# Side-chain swaps in an antibody Fv designed against Xenorhabdus Fic

The target is the cell division protein Fic from Xenorhabdus, or possibly one domain of it: MSVEMSVQMSEENSQPLNATSQKILSLIANQPSITISQLADDLSVNPRTIERNIKVLQENGLLIQVGAKKGGYWRIR

The starting Fv pairs a heavy chain (HC) with a light chain (LC): VH: QVQLVQSGAEVKKPGASVKVSCKAFGYTFTDSNIHWVRQAPGQGLEWVGWIRPDSGKTRYAQKFQGRVTMTRDTSISTAYMELSRLRSDDTAVYYCARAGGPDPPGSYSWGQGTMVTVSS VL: DIQMTQSPSSVSASVGDRVTIACQASQYIPNLLNWYQQRPGKAPQLLIYAASKLKSGVPSRFSGSGSGTDFTLTINSLQPEDFATYYCQQNLTTRWTFGGGTKLEIK

Folding the sequences together gives this model.
Amino acid sequence: MSVEMSVQMSEENSQPLNATSQKILSLIANQPSITISQLADDLSVNPRTIERNIKVLQENGLLIQVGAKKGGYWRIR
Amino acid sequence: QVQLVQSGAEVKKPGASVKVSCKAFGYTFTDSNIHWVRQAPGQGLEWVGWIRPDSGKTRYAQKFQGRVTMTRDTSISTAYMELSRLRSDDTAVYYCARAGGPDPPGSYSWGQGTMVTVSS
Amino acid sequence: DIQMTQSPSSVSASVGDRVTIACQASQYIPNLLNWYQQRPGKAPQLLIYAASKLKSGVPSRFSGSGSGTDFTLTINSLQPEDFATYYCQQNLTTRWTFGGGTKLEIK
């Protein structure tokens, strides 16, 4: 399942993701190694907001962290 | 009604600084980022940066890093952009724009623009 | 930064014509694209958000389409008041980037 298709299927087959989560998935698709700090800067939100949205994405099975916080990357399901 | 009202036109000499203000009406000022965008005569739109009014945190386009400072005064719902070491190619209309709080759809308010002319 | 390439840079058309303006993003930006109209001497005004959704009050002759990296703005049955410059803008990141603009001239 491509990143683009995963985002679209989530919107079509379940309740809509909030705007921040949709943007997080898109930014991760563009750069899988993107950090929480970079996401916060790109979206102009506190890092805790990014963490909360990522936690929800992980709980919904849409996102997996691979490796350590530093040096790892994200995988979109 | 959401409205952004900017300070008046400025004429400056090269090497000087300019500070443009943007006063917000009709919404909670700290809920939305304020962006600054400029447009040189006959040219397109160029993003300068943003400020988060709640924290004062800023981000600037690389081109302006080191010459631009964005600030705000939450007590009067006003954002400011200061550009230093002005040169003739800084001549432009400078806009402030609100990027909606709980966005979207429709953080779509732009100020009327402030003409800054830099000439010797 | 996400680069936005807009074409054509200008177009001349008659009242009643159909005009199409293209915008291409250098990266995937799902449907997170805005279209603005700017009349001479005025600030830009939002026409379309989320690639295809019309802002309240915008005439239905305006429509937007596309997703991912390729987007279009279409004006059906061009009117004299549509004389303006049009810009696309990505809304994925807060580091806004705009297309170079398309100046629409009415004959």

Numbering runs sequentially along each chain, without an antibody numbering scheme. Every structure and outcome here is a computed prediction, and no binding has been measured.

The site centres on two stretches of Fic. Along a helix, target K23, S26, L27 and N30 meet the first and third LC binding loops, CDR-L1 and CDR-L3. Where a helix runs into a loop, target D41 to V45 meet CDR-L3, CDR-H1 and CDR-H2. Each round alters the running best, initially the starting Fv, and is compared with it.

## Round 1: LC L32F

LC L32F is far superior by the score and becomes the running best. Leucine at this CDR-L1 position rests against target K23 alone, while phenylalanine also reaches Q22. Both target residues carry methylene groups beneath their polar tips, and the broad ring probably covers more of that nonpolar surface.

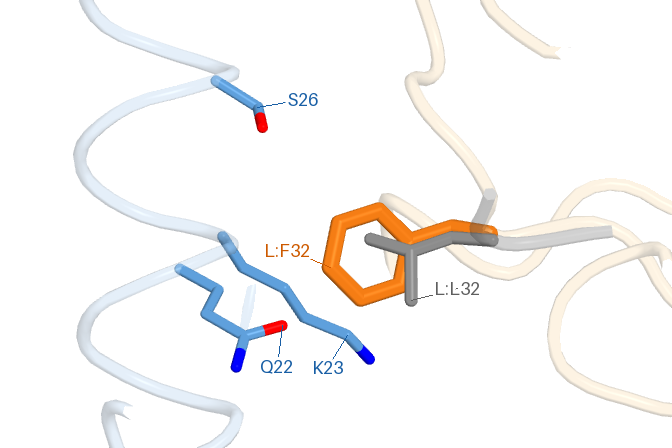
LC L32F is shown with the old side chain in gray, the new one in orange, and target Q22, K23 and S26 in blue. Throughout, dashed lines are the polar contacts of just the one model drawn; a bond that most other predictions lack is treated as absent in the text.

## Round 2: LC P30D and LC L92T

Together, LC P30D and LC L92T are far inferior by the score. In the running best, LC P30 touches target S26, and LC L92 in CDR-L3 lies across target K23, S26 and L27. The variant cannot be placed reliably on Fic, so its contacts are unknown, and neither swap can take the blame alone.

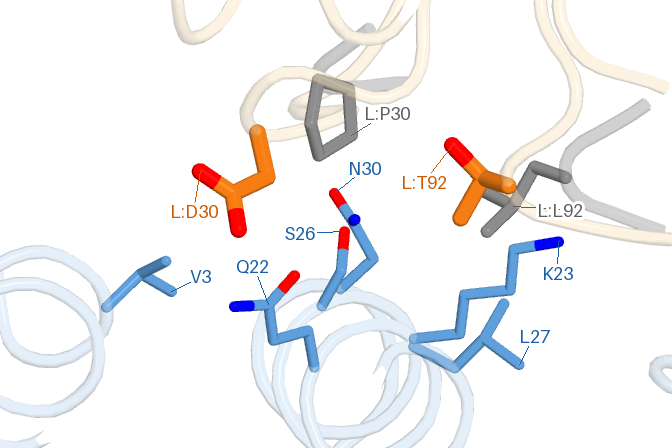
LC P30D and L92T appear with target K23, S26, L27 and N30.

## Round 3: LC L92N and LC T94L

Pairing LC L92N with LC T94L gives a greatly inferior design. The original LC T94 hydrogen-bonds to the backbone of target D42 and sits against L43 and S44, so these swaps affect both stretches of the site. No dependable pose emerges to separate their effects.

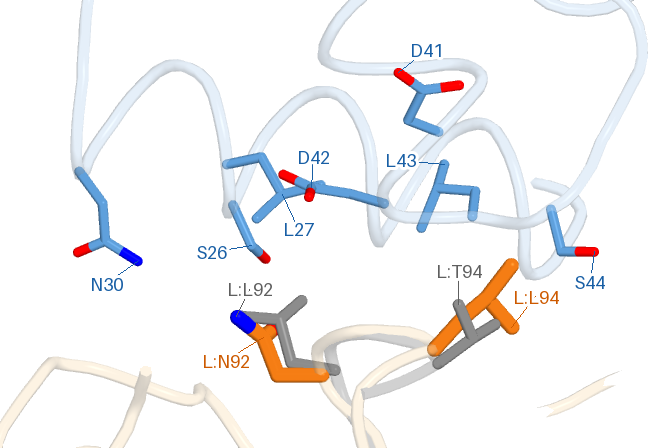
LC L92N and T94L are laid onto the earlier pose, near target S26, L27 and D42 to S44.

## Round 4: HC W50S and LC T94L

By the score, HC W50S with LC T94L is also far inferior. Serine removes the large CDR-H2 ring that leans on target S44, while leucine replaces another neighbour of that residue. Either could matter, and the predicted complex is too uncertain to interpret.

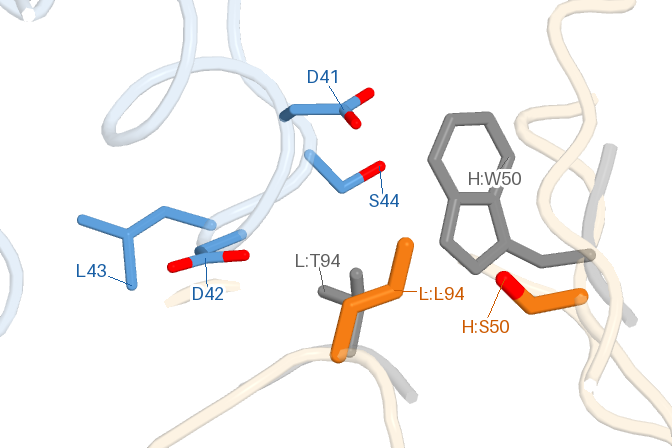
HC W50S and LC T94L are drawn beside target D41 to S44.

## Round 5: LC L92F

LC L92F alone proves inferior by a wide margin. Phenylalanine is hydrophobic like leucine, yet the fit against target K23, S26 and L27 gives way to an uncertain pose. This patch may need the size and branched shape of leucine as well as its nonpolar character.

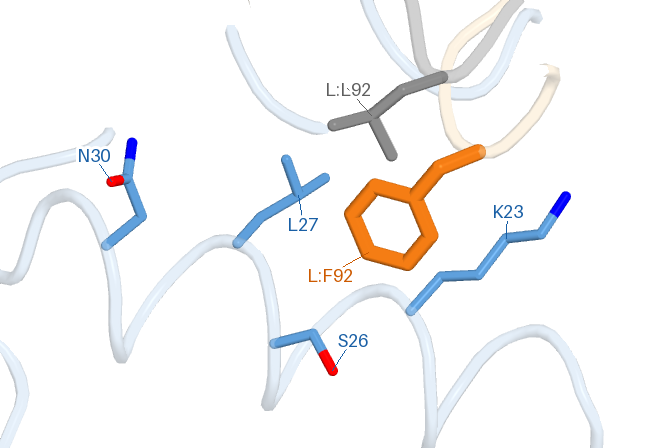
LC L92F is seen with target K23, S26, L27 and N30.

## Round 6: HC R52L and LC F32Y

The combination of HC R52L and LC F32Y is inferior by the score. HC R52 hydrogen-bonds to the backbone of target S44, which leucine only grazes. Tyrosine at LC 32 keeps the contact with target K23 but loses Q22. Both losses are plausible costs, and their shares are unknown.

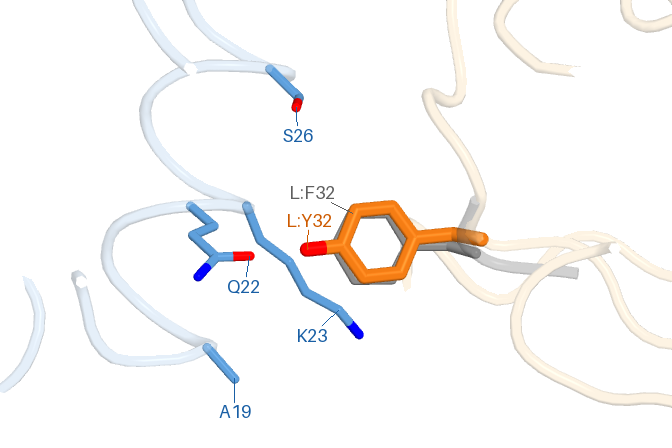
LC F32Y appears beside target A19, Q22, K23 and S26.

## Round 7: LC T94L

On its own, LC T94L is far inferior and yields no trustworthy pose. A longer side chain may crowd target L43 and S44, keeping CDR-L3 from hydrogen-bonding to the backbone of target D42. This swap could account for rounds 3 and 4, though that does not clear its partners.

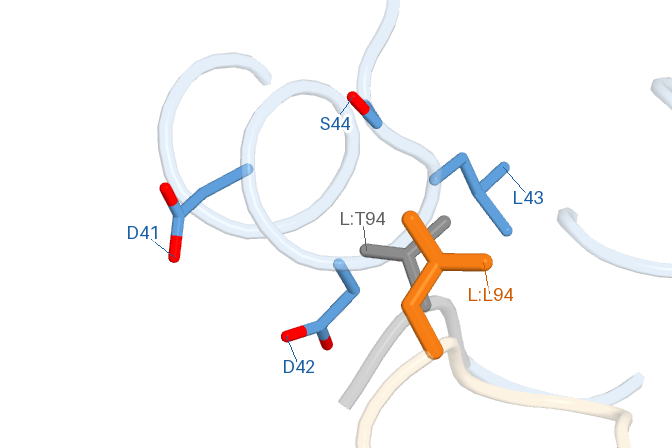
LC T94L is shown against target D41 to S44.

## Round 8: LC Y28F and LC L92R

LC Y28F plus LC L92R leaves the design far inferior by the score. LC Y28 makes a backbone hydrogen bond with target N30, which phenylalanine could in principle keep. Arginine brings length and charge near target K23 and L27, making it the likelier cause, but there is no reliable pose to check.

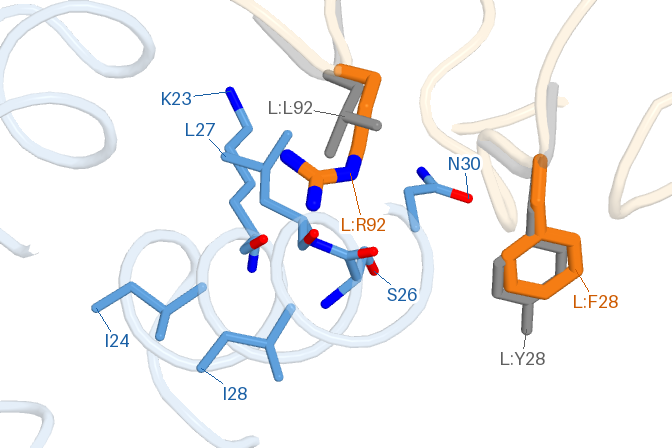
LC Y28F and L92R are overlaid on the earlier pose, with target K23, S26, L27 and N30.

## Round 9: HC W50L

HC W50L comes out about level and is not carried forward. Leucine contacts target S44 as tryptophan does. Nearby, HC N33 loses its hydrogen bond to target S44, LC T94 gains one, and HC R52 picks up target V45. These small shifts seem to balance.

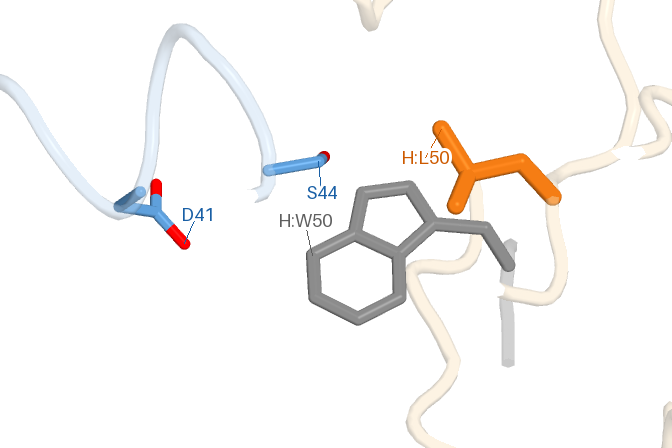
HC W50L is drawn with target D41 and S44.

## Round 10: LC T94S

With LC T94S the score is essentially unchanged, so threonine stays. Serine keeps both hydrogen bonds to target D42 but gives up the packing on L43 and S44, and LC T93 loses its contact with target D42. Read alongside round 7, this suggests that small size and a hydroxyl matter more than the packing.

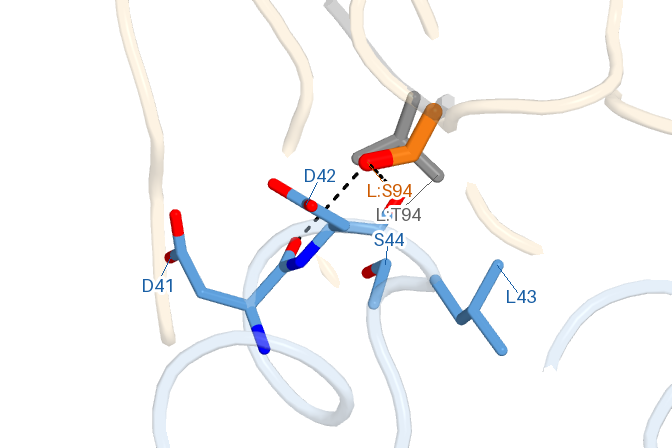
LC T94S appears next to target D41 to S44.

## Round 11: LC L92Y

LC L92Y is greatly inferior to the running best. As with phenylalanine, no credible pose replaces leucine's fit on target K23, S26 and L27, supporting the idea that an aromatic ring is too bulky here.

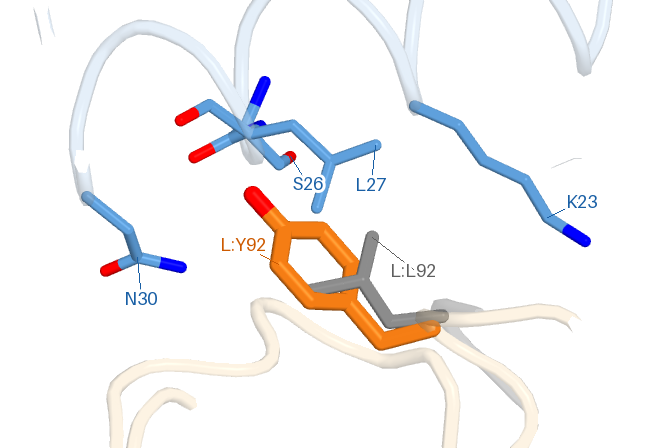
LC L92Y is superimposed on the earlier pose, beside target K23, S26, L27 and N30.

## Round 12: LC T93I

LC T93I roughly ties with the running best and is set aside. Isoleucine keeps threonine's contact with target D42 and extends to L27. An added hydrophobic contact need not improve predicted binding.

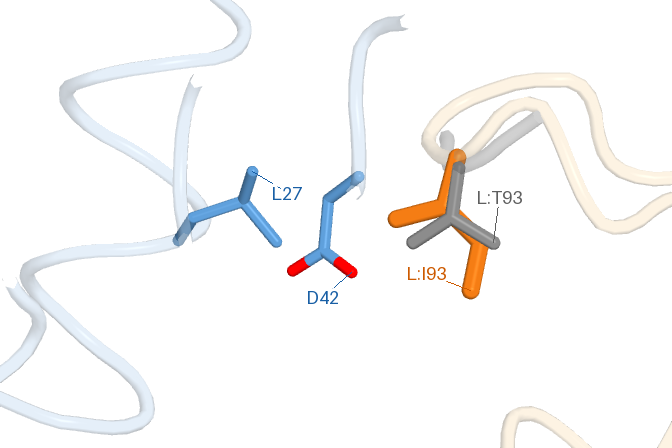
LC T93I is shown with target L27 and D42.

## Round 13: LC R95N

The swap LC R95N is inferior by the score. This CDR-L3 arginine only brushes target D42, and asparagine makes no lasting contact. So light a touch hardly explains the result, although arginine might offer longer-range attraction to the acidic target D41 and D42, or support its own loop.

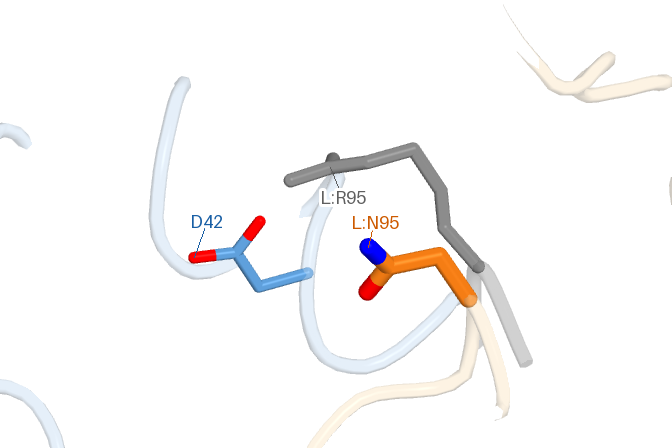
LC R95N is drawn near target D42.

## Round 14: LC P30N

By the score, LC P30N is far superior, and it joins LC F32 in the running best. Proline simply rests on target S26, whereas asparagine hydrogen-bonds to it, and LC Y28 now settles against that serine too. A polar partner for the serine, perhaps with a less constrained CDR-L1, is the likely benefit. The similarly shaped aspartate of round 2 comes with a second swap, so it offers no clean comparison.

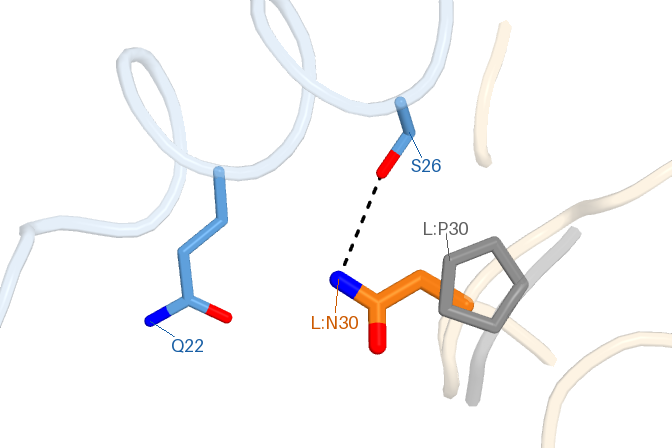
LC P30N appears with target Q22 and S26.

## Round 15: LC Y28R

LC Y28R turns out far inferior. Tyrosine lies against target S26 and makes a backbone hydrogen bond with target N30, while arginine holds no steady contact. The ring may help seat CDR-L1 where that bond can form.

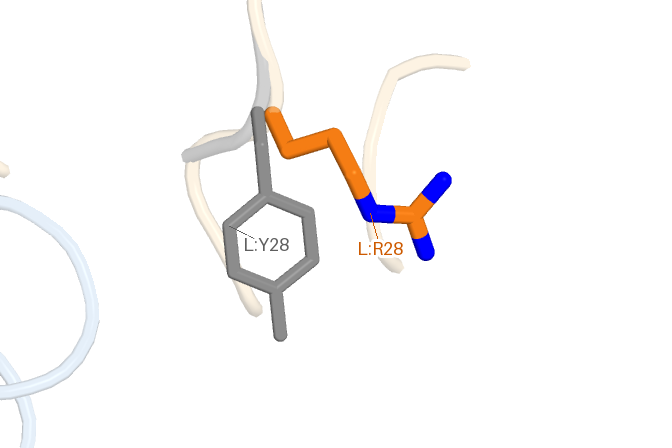
LC Y28R is shown with the old binder laid onto the new pose and no target residue close enough to draw.

## Round 16: LC F32E

LC F32E gives an inferior score. Glutamate still lies along target K23 and adds a salt bridge to it, but the contact with target Q22 disappears, as does the hydrogen bond from LC N30 to target S26. The charge pair apparently cannot make up for the ring's coverage.

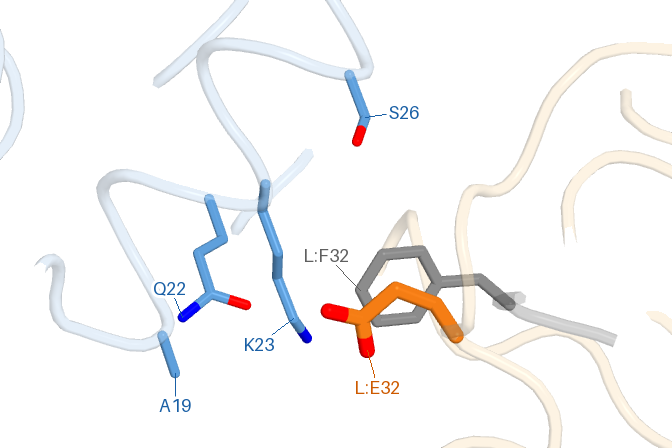
LC F32E is seen beside target A19, Q22, K23 and S26.

## Round 17: LC L92D

LC L92D is inferior by a large margin, and its placement on Fic is uncertain. Aspartate might in principle pair with target K23, but a short, charged side chain probably cannot replace leucine's nonpolar contact across target K23, S26 and L27.

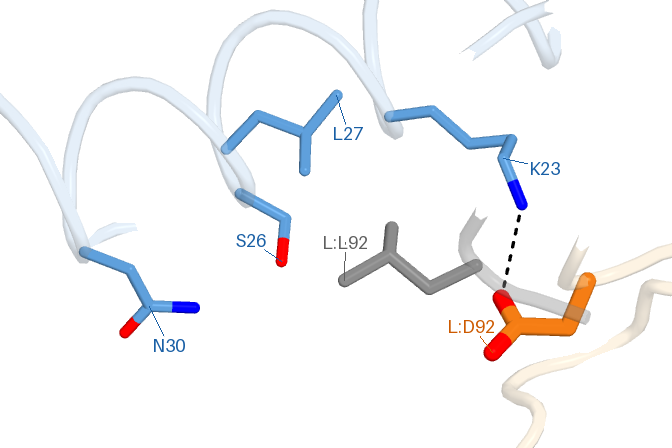
LC L92D is drawn with target K23, S26, L27 and N30.

## Round 18: HC K57E and HC P104K

HC K57E with HC P104K is superior by the score, and both swaps are kept. Neither position, in CDR-H2 and CDR-H3 respectively, touches Fic steadily before or after. The contacts therefore do not explain the gain, and neither swap can be credited alone.

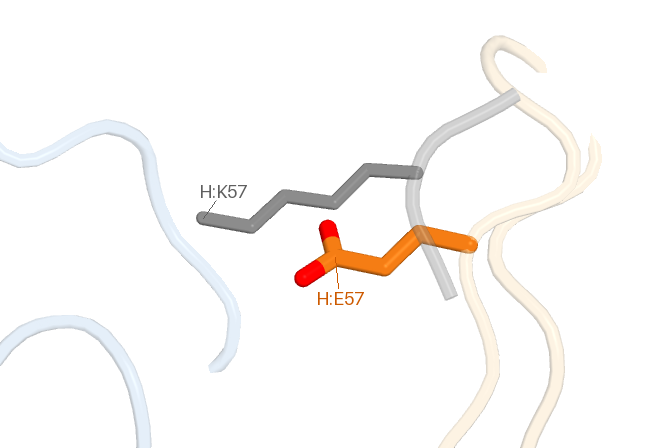
HC K57E is shown with no target residue near enough to draw.

## The resulting design

The overall best carries LC L32F, LC P30N, HC K57E and HC P104K. It is far superior to the start by the score, and its interface is predicted with confidence.

Its sequence is: VH: QVQLVQSGAEVKKPGASVKVSCKAFGYTFTDSNIHWVRQAPGQGLEWVGWIRPDSGETRYAQKFQGRVTMTRDTSISTAYMELSRLRSDDTAVYYCARAGGPDKPGSYSWGQGTMVTVSS VL: DIQMTQSPSSVSASVGDRVTIACQASQYINNFLNWYQQRPGKAPQLLIYAASKLKSGVPSRFSGSGSGTDFTLTINSLQPEDFATYYCQQNLTTRWTFGGGTKLEIK

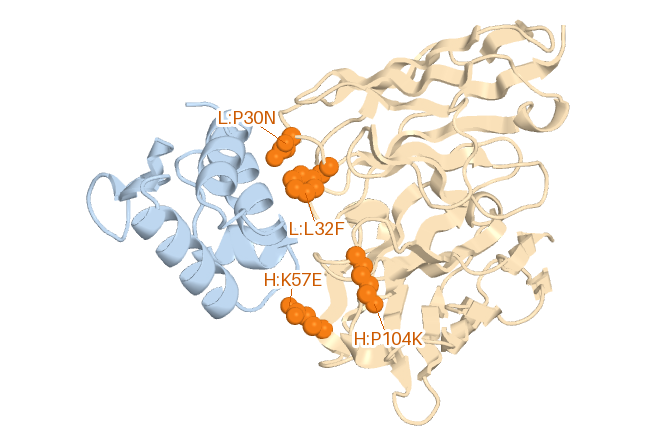
The whole final complex shows Fic in pale blue and the Fv in pale orange, with side chains that differ from the start as orange spheres.

## What Fic wants from a binder

Along the helix from target Q22 to N30, the predictions favor phenylalanine at LC 32 to cover target Q22 and K23, asparagine at LC 30 to hydrogen-bond with target S26, and tyrosine at LC 28. They strongly favor leucine at LC 92, where phenylalanine, tyrosine and aspartate are each very costly alone.

Around target D41 to S44, they favor a small hydroxyl-bearing residue at LC 94, either threonine or serine, and arginine over asparagine at LC 95. HC N33 and HC R52 hydrogen-bond to target S44, and HC R59 forms a salt bridge with target D41, though none is tested alone. HC 50 tolerates leucine and LC 93 isoleucine, while HC E57 and HC K104 are favored as a pair.

For predicted binding, the swaps to avoid are rings or charge at LC 92, leucine at LC 94, arginine at LC 28 and glutamate at LC 32.